# Mutating a nanobody against an Asgard exosome protein

The target is an exosome protein from the Asgard group, possibly a single domain of it: MPFIRKIEARAYAYTTEVPERVQSALLQLFPEDVYEELELEVEETESHLGLTIVVFEVALENKKACSKTIDYLLSRLSEGDRYYLRSTLERRIDERCRIYFRFDKQAAYLESIEVAQGPDLINFQLHLIEYPRCEQEDAVAFLTERIDALEAAEDVD

The starting nanobody, numbered sequentially along its chain, is: QVQLQESGGGLVQPGGSLRLSCAASGLGNGLNVMSWYRQAPGKERELVATTLNIAGITQYADSVKGRFTISRDNAKNTVSLQMNSLKPEDTAVYYCNLKDFEDFDENEYWGQGTQVTVSS

Predicted structure:
């Protein structure tokens, strides 16, 4: 079975945005009990005529914290967004067994986790690992089984 | 693969107007910045105007403020530069530039350029 070795997320703050809002939106994707495990990096891009983009990056490499984070994230998504992610999952996996998600940045700032509908988004990536090799089918099964288990538990309640 | 195609250059008299257009193909769905640069003979390439695909954000070089207007059609992935009150010093090759922020990568692309000549 594969496991999550690393989670990375990246968001951009434009000149007209308060950087702390964008950082808050990025952190919304993570449960508070993993915050001490997060590695945050902030970088300003070169100014284009006073138009500066600030890049916020977060990385999480603790196996248990990564597992908590994906379960938290899936539990915060709507049934519609879970269905959408499940139905598109094969297109979100690269040759290195990384799974790509895009979340709505403004929704995240307002404490709602939603799949992005436009370019104002947060990039979110799971790095899966499995020996001797992580195949796309295993990555699909990994996430599908977690979604199915979550929805089965919700139906009982 | 992203490709940029400029059009609209030409010869115009001082005080005249031109409208440049840049069509982008192969774009992803993430944040991108489209810009116009220009390069006069013997000079370094300089940034003229820039715009994001979000919120209508635009910026201009001081030398063109009030005369040039950048606009963007996100549905057609095109950017235009309306150049009014043209001066001989605006003579240059104008280049379309795109930086995209696709997933966890940042890529930069250039068009082939279009010549603008302002002379009497």
């Amino acid at each position: 079975m594969p496991f999550i070795r690393k989670i990375e997320a990246r968001a951009y703050a434009y000149t007209t945005e308060v950087p702390e809002r964008v950082q808050s939106a990025l952190l919304q994707l993570f449960p508070e009990d993993v915050y001490e495990e997060l590695e945050l990096e902030v970088e300003e891009t070169e100014s284009h005529l006073g138009l500066t983009i600030v890049v916020f990056e977060v990385a999480l490499e603790n196996k248990k914290a990564c597992s908590k984070t994906i379960d938290y994230l899936l539990s915060r998504l709507s049934e519609g967004d879970r269905y959408y992610l499940r139905s598109t999952l094969e297109r979100r996996i690269d040759e290195r067994c990384r799974i790509y998600f895009r979340f709505d940045k403004q929704a995240a700032y307002l404490e709602s986790i939603e799949v992005a509908q436009g370019p104002d988004l947060i990039n979110f990536q799971l790095h899966l690992i499995e020996y001797p090799r992580c195949e796309q089918e295993d990555a699909v099964a990994f996430l599908t089984e977690r979604i199915d288990a979550l929805e089965a538990a919700e139906d009982v309640d | 693969q992203v490709q940029l195609q400029e059009s609209g250059g030409g010869l115009v008299q001082p005080g005249g107007s031109l409208r440049l257009s840049c069509a982008a193909s192969g774009l992803g769905n993430g944040l991108n910045v489209m810009s116009w640069y220009r390069q006069a003979p013997g000079k370094e390439r300089e940034l003229v105007a820039t715009t994001l695909n979000i919120a209508g954000i635009t910026q201009y070089a001081d030398s063109v403020k009030g005369r040039f207007t950048i606009s963007r059609d996100n549905a057609k992935n095109t950017v235009s530069l309306q150049m009014n009150s043209l001066k001989p010093e605006d003579t240059a090759v104008y280049y379309c530039n795109l930086k995209d922020f696709e997933d966890f990568d940042e890529n930069e692309y250039w068009g082939q350029g279009t010549q603008v000549t302002v002379s009497s």

Every structure and binding outcome here comes from computation rather than measurement.

## CDR3 and the target's strands

The first candidate carries G30M and F101M. Binder G30 grazes target P119 and L121, while binder F101 rests on target Y12 and I53. In this variant, predicted binding is weaker than in the starting design. M101 makes backbone hydrogen bonds to target Y12 and N123 but leaves I53. Although CDR1 gains contacts, binder D103 loses its hold on target Y100, R102 and N123, which may outweigh those gains.

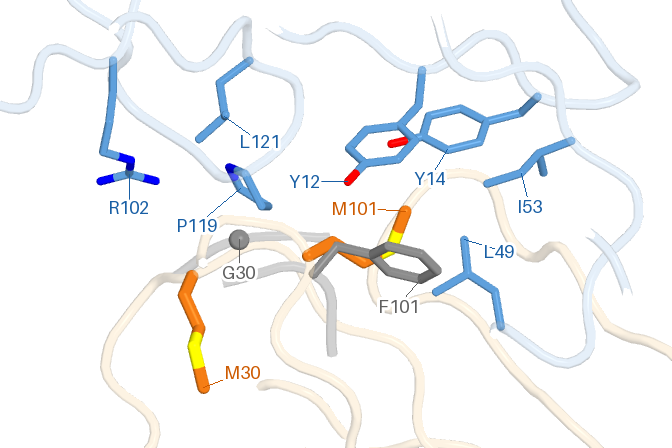
F101M and G30M near target Y12, I53 and P119, with old side chains gray, new ones orange and target residues blue. In every panel, a dashed line is a polar contact in that particular model; the text goes by what most predictions agree on, which may be fewer bonds.

Next, G30R comes with F104D, replacing a binder ring that lies across target E8, A9, R10, Y100, N123, F124 and Q125. The pair is predicted to hinder binding severely. No reliable complex emerges. A small, charged aspartate probably cannot cover those strands, though G30R may contribute.

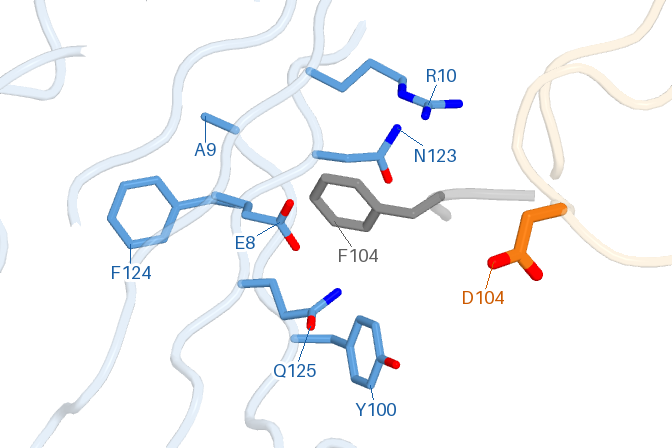
F104D overlaid on the earlier pose, near target R10, Y100 and F124.

F104Y changes the same ring, alongside T50S at a threonine touching target H48 and L51. The nanobody is now expected to bind far less readily, and its placement is uncertain. The added hydroxyl may fit poorly, or the lost threonine methyl may matter.

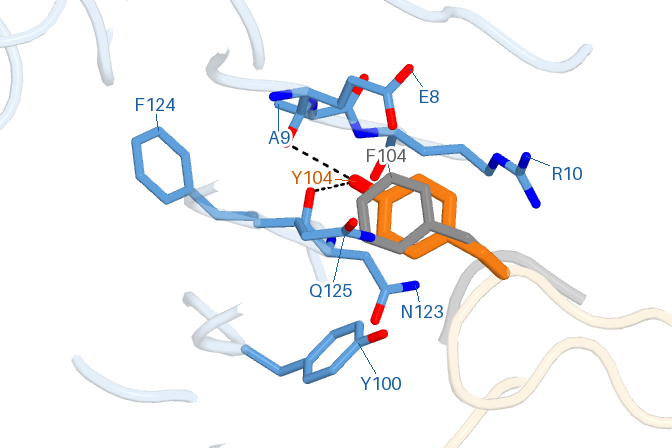
F104Y beside target R10, N123 and Q125.

## CDR1, CDR2 and the surface around target Y14

L52K replaces a leucine lying against target Y14 and L51, and I57S an isoleucine against target T16. After these mutations, the binder shows a large loss in predicted affinity. It has no dependable pose, plausibly because two hydrophobic contact residues have become polar.

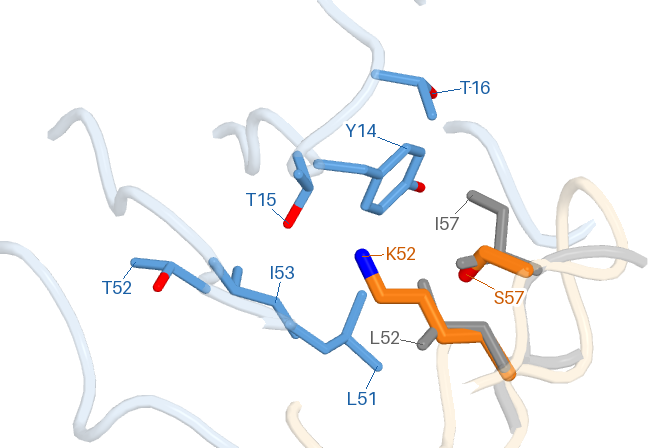
L52K and I57S overlaid on the earlier pose, near target Y14, T16 and L51.

The next candidate combines N29D, V33I, I54V and F101Y. Binder N29 skims target G118, P119 and L121, and binder I54 meets target Y14, P119 and D120. Target I53 is touched lightly by binder V33 and more fully by F101. Once the mutations are made, the modelled interaction is strengthened, and this becomes the current lead. D29 forms a salt bridge with target R102, and the longer I33 settles against target I53. V54 and Y101 keep their predecessors' contacts, so the first two mutations are the likelier contributors, though neither is isolated.

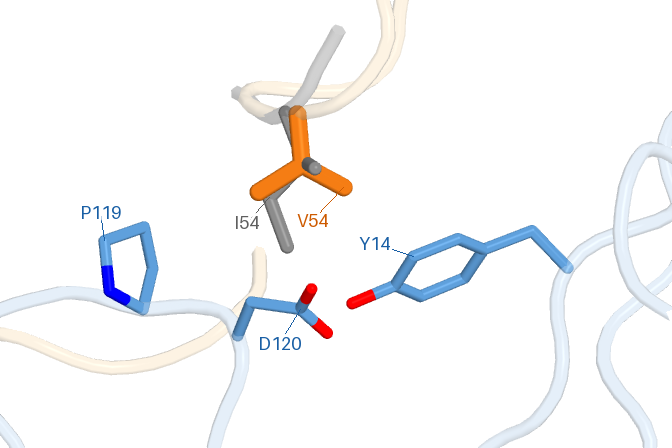
I54V beside target Y14, P119 and D120.

## The CDR loops and target R10 and R102

D29L and E106K replace salt-bridge partners of target R102 and R10, respectively. With them come L31P, at a leucine touching target Y12 and Y14, and T58I, at a position without stable contact. Set against the current lead, this candidate's predicted binding is inferior. L29 lies against target R102, G118 and L121, and P31 keeps both tyrosines. Both salt bridges vanish, however, as do binder D103's contacts, so lost charge pairing is a likely cost.

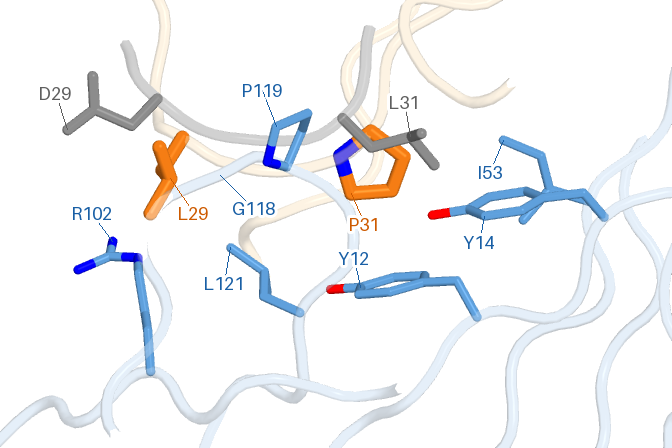
L31P and D29L near target Y12, Y14 and R102.

I33V and V54I restore the starting residues against target I53 and Y14. They accompany E102V, at a glutamate paired with target R102, and D105P, at an aspartate grazing target R10. In this variant, computed binding is far weaker than in the current lead. No trustworthy pose shows why, but proline might distort the backbone beside binder F104.

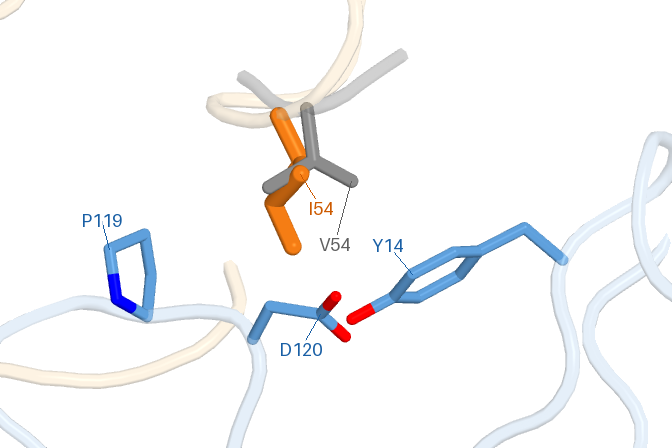
V54I beside target Y14, P119 and D120.

E102V is tried again, now with K99I, at a lysine that has no lasting target contact. The pair is predicted to help binding and is carried forward. Neither new side chain holds the target, but binder F104 gains a backbone hydrogen bond to target R10, perhaps because CDR3 settles differently. Binder E102's salt bridge appears dispensable here.

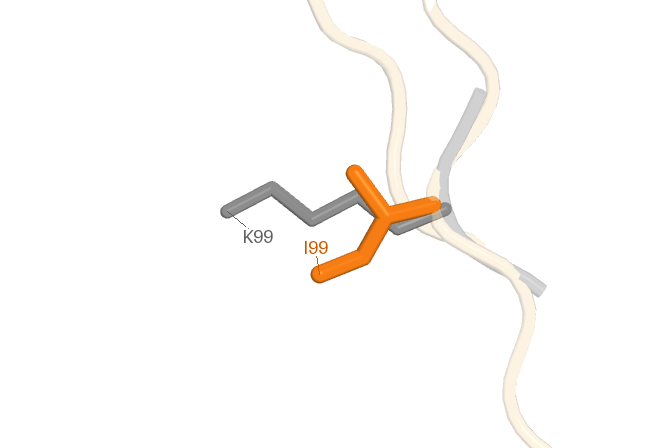
K99I, with no target residue near enough to draw.

D29T and L31I alter the CDR1 contacts with target R102, Y12 and Y14. In the same candidate, D103S replaces an aspartate engaging target Y100, R102 and N123, and F104L replaces the ring spanning the strands. The nanobody is now expected to bind much less readily. I31 adds target I53, but two salt bridges to target R102 disappear, and S103 and L104 contact only target R10. The lost charges and shrunken CDR3 footprint probably both count.

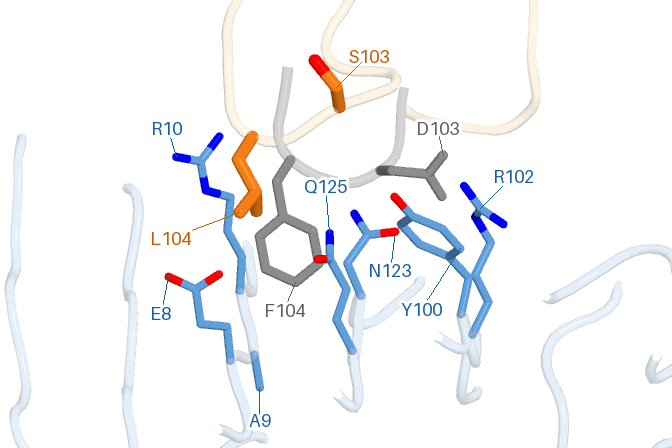
F104L and D103S near target R10, R102 and N123.

## Target Y12, Y14 and their neighbors

L31I and V54I make conservative changes at residues that both touch target Y14. Afterward, the binder shows about the same predicted affinity as the current lead, which stays. Both new side chains keep the same partners, suggesting tolerance for similar aliphatic shapes, although binder N53 leaves target P119.

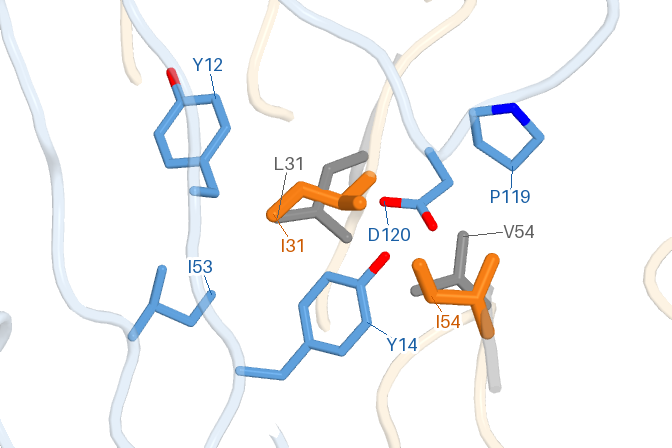
L31I and V54I near target Y12, Y14 and P119.

L31P returns at the leucine against target Y12 and Y14, joined by N107Y at a position lacking steady contact. Once they are made, the modelled interaction is strengthened, and both enter the current lead. P31 keeps the tyrosines, Y107 makes no stable contact, and binder D103 gains a backbone hydrogen bond to target Y12, while binder I57 leaves target Y14. Proline may steady CDR1, in which case the earlier loss with L31P would reflect its companion mutations, but N107Y could also contribute.

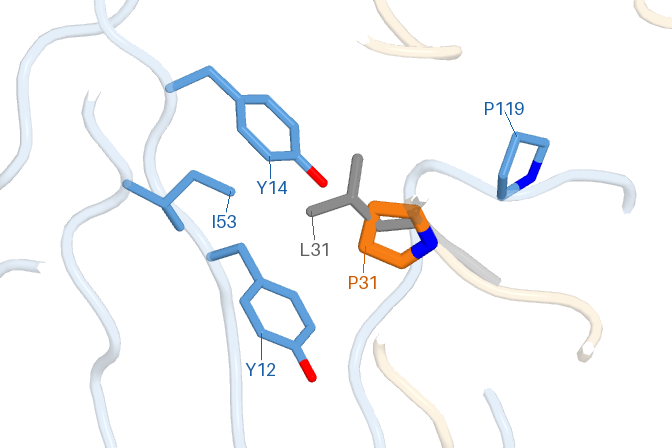
L31P beside target Y12 and Y14.

L52D replaces a leucine on target Y14, while D103H replaces the aspartate linked to target Y12, Y100, R102 and N123. Against the current lead, predicted binding is far inferior. D52 hardly reaches target Y14, and binder P31 loses it too. H103 retains only target Y100 and N123. Poorer hydrophobic cover and the missing salt bridge are both plausible causes.

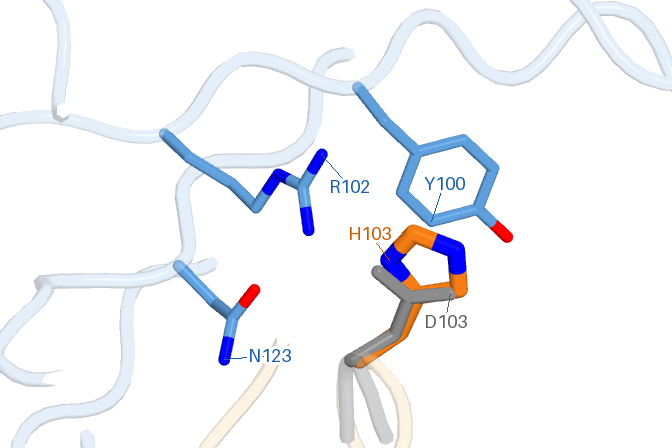
D103H beside target Y100, R102 and N123.

P31F changes the proline on target Y12 and Y14, and V54I the valine on target Y14, P119 and D120. In this variant, computed binding is weaker. F31 trades target Y12 for I53, binder Y101 loses that isoleucine, and binder D103 loses its bond to target Y12. Since I54 keeps its partners and was tolerated alongside L31I, the bulky ring is the likelier cause.

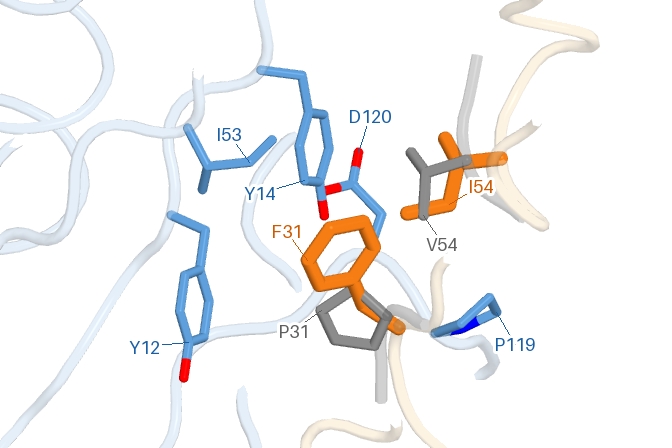
V54I and P31F near target Y12, Y14 and I53.

L52I and V54T both change side chains resting on target Y14. Together they are predicted to hinder binding. Yet I52 adds target L51 and I53, and T54 hydrogen-bonds to target Y14, so the contacts do not explain the result.

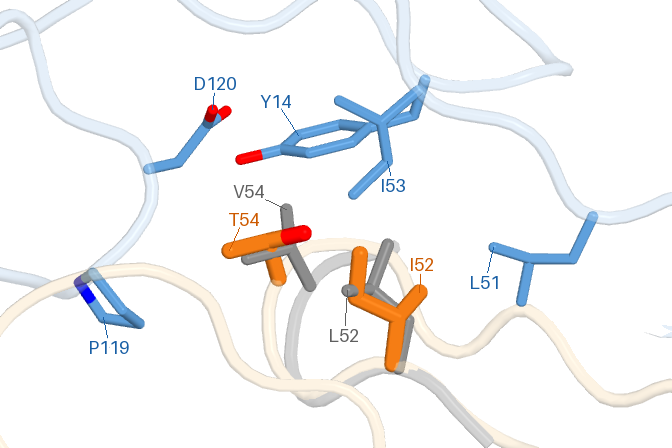
V54T and L52I near target Y14, L51 and D120.

P31L, L52F and V54K change three residues around target Y14, while D105L changes one brushing target R10. The nanobody is now expected to bind far less readily, and it cannot be placed reliably. Extra bulk and charge may crowd the tyrosine.

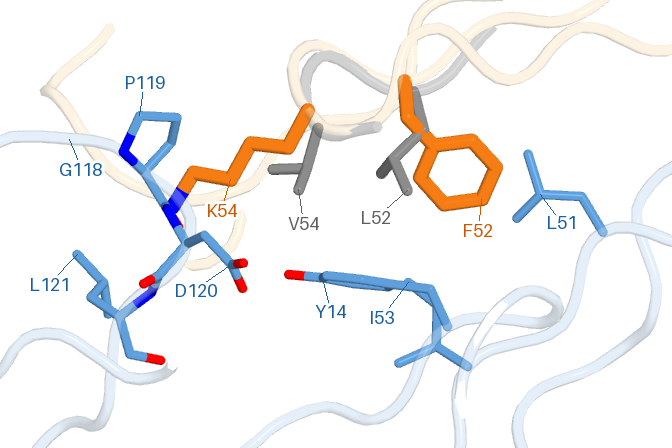
L52F and V54K overlaid on the earlier pose, near target Y14 and P119.

## Target L51, I53 and the strands

I33T replaces an isoleucine against target L51 and I53, and L52V shortens the leucine on target Y14. After these mutations, predicted affinity falls steeply. V52 keeps its partner, but T33 only skims its two. Binder P31, L47 and Q59 also lose target Y14, H48 and L49, respectively, suggesting that smaller side chains loosen this whole face.

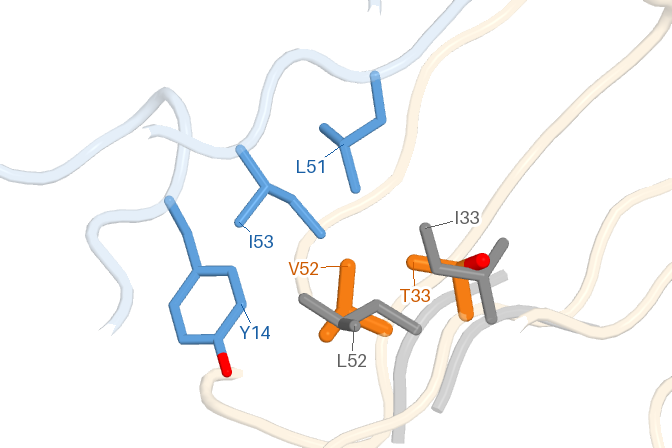
L52V and I33T beside target Y14, L51 and I53.

D29E, I33N, N53D and F104I alter, in order, the binder's contacts with target R102, the L51 and I53 pair, P119, and the strands around R10. Once they are made, the modelled interaction is badly undermined. Without a credible pose the cause is uncertain, though a polar residue at binder position 33 and loss of the ring at 104 both echo earlier losses.

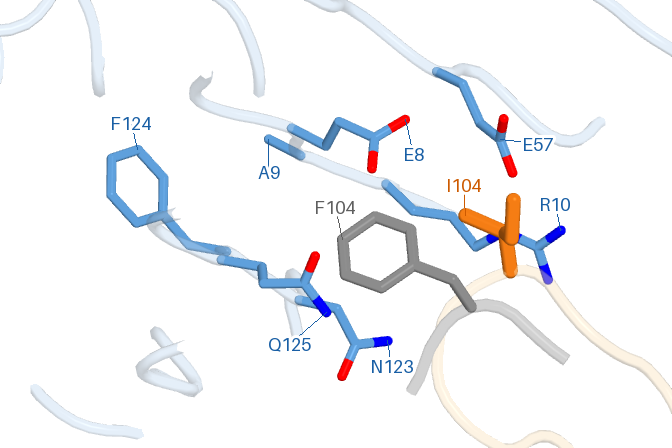
F104I overlaid on the earlier pose, near target R10, F124 and Q125.

## The interface as a whole

The best design carries N29D, L31P, V33I, I54V, K99I, F101Y, E102V and N107Y. It has a confidently modelled interface and is predicted to bind far better than the start.

Its sequence is: QVQLQESGGGLVQPGGSLRLSCAASGLGDGPNIMSWYRQAPGKERELVATTLNVAGITQYADSVKGRFTISRDNAKNTVSLQMNSLKPEDTAVYYCNLIDYVDFDEYEYWGQGTQVTVSS

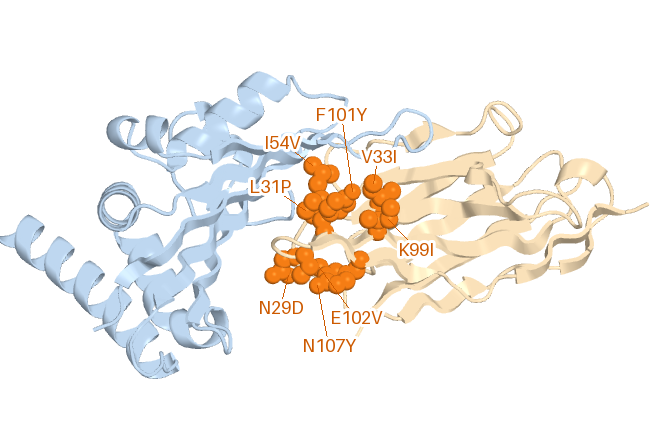
The final complex, with the target pale blue, the binder pale orange and mutated side chains as orange spheres.

The predictions favor phenylalanine at binder position 104, spread across the target's strands. Every candidate replacing it fares much worse, though each carries other mutations. They also favor acidic partners for the target's arginines: binder D29 and D103 for target R102, and binder E106 for target R10.

Around target Y12 and Y14, the predictions favor modest nonpolar side chains, namely binder P31, L52 and V54, with an aromatic residue at binder position 101. Binder I33 covers target L51 and I53, while binder L47, T50 and Q59 meet the target loop bearing H48 and L49. The changes to avoid appear to be replacing binder L52, putting a large ring at 31, placing polar residues at 33 or 54, and disturbing binder D103's salt bridge and backbone hydrogen bonds.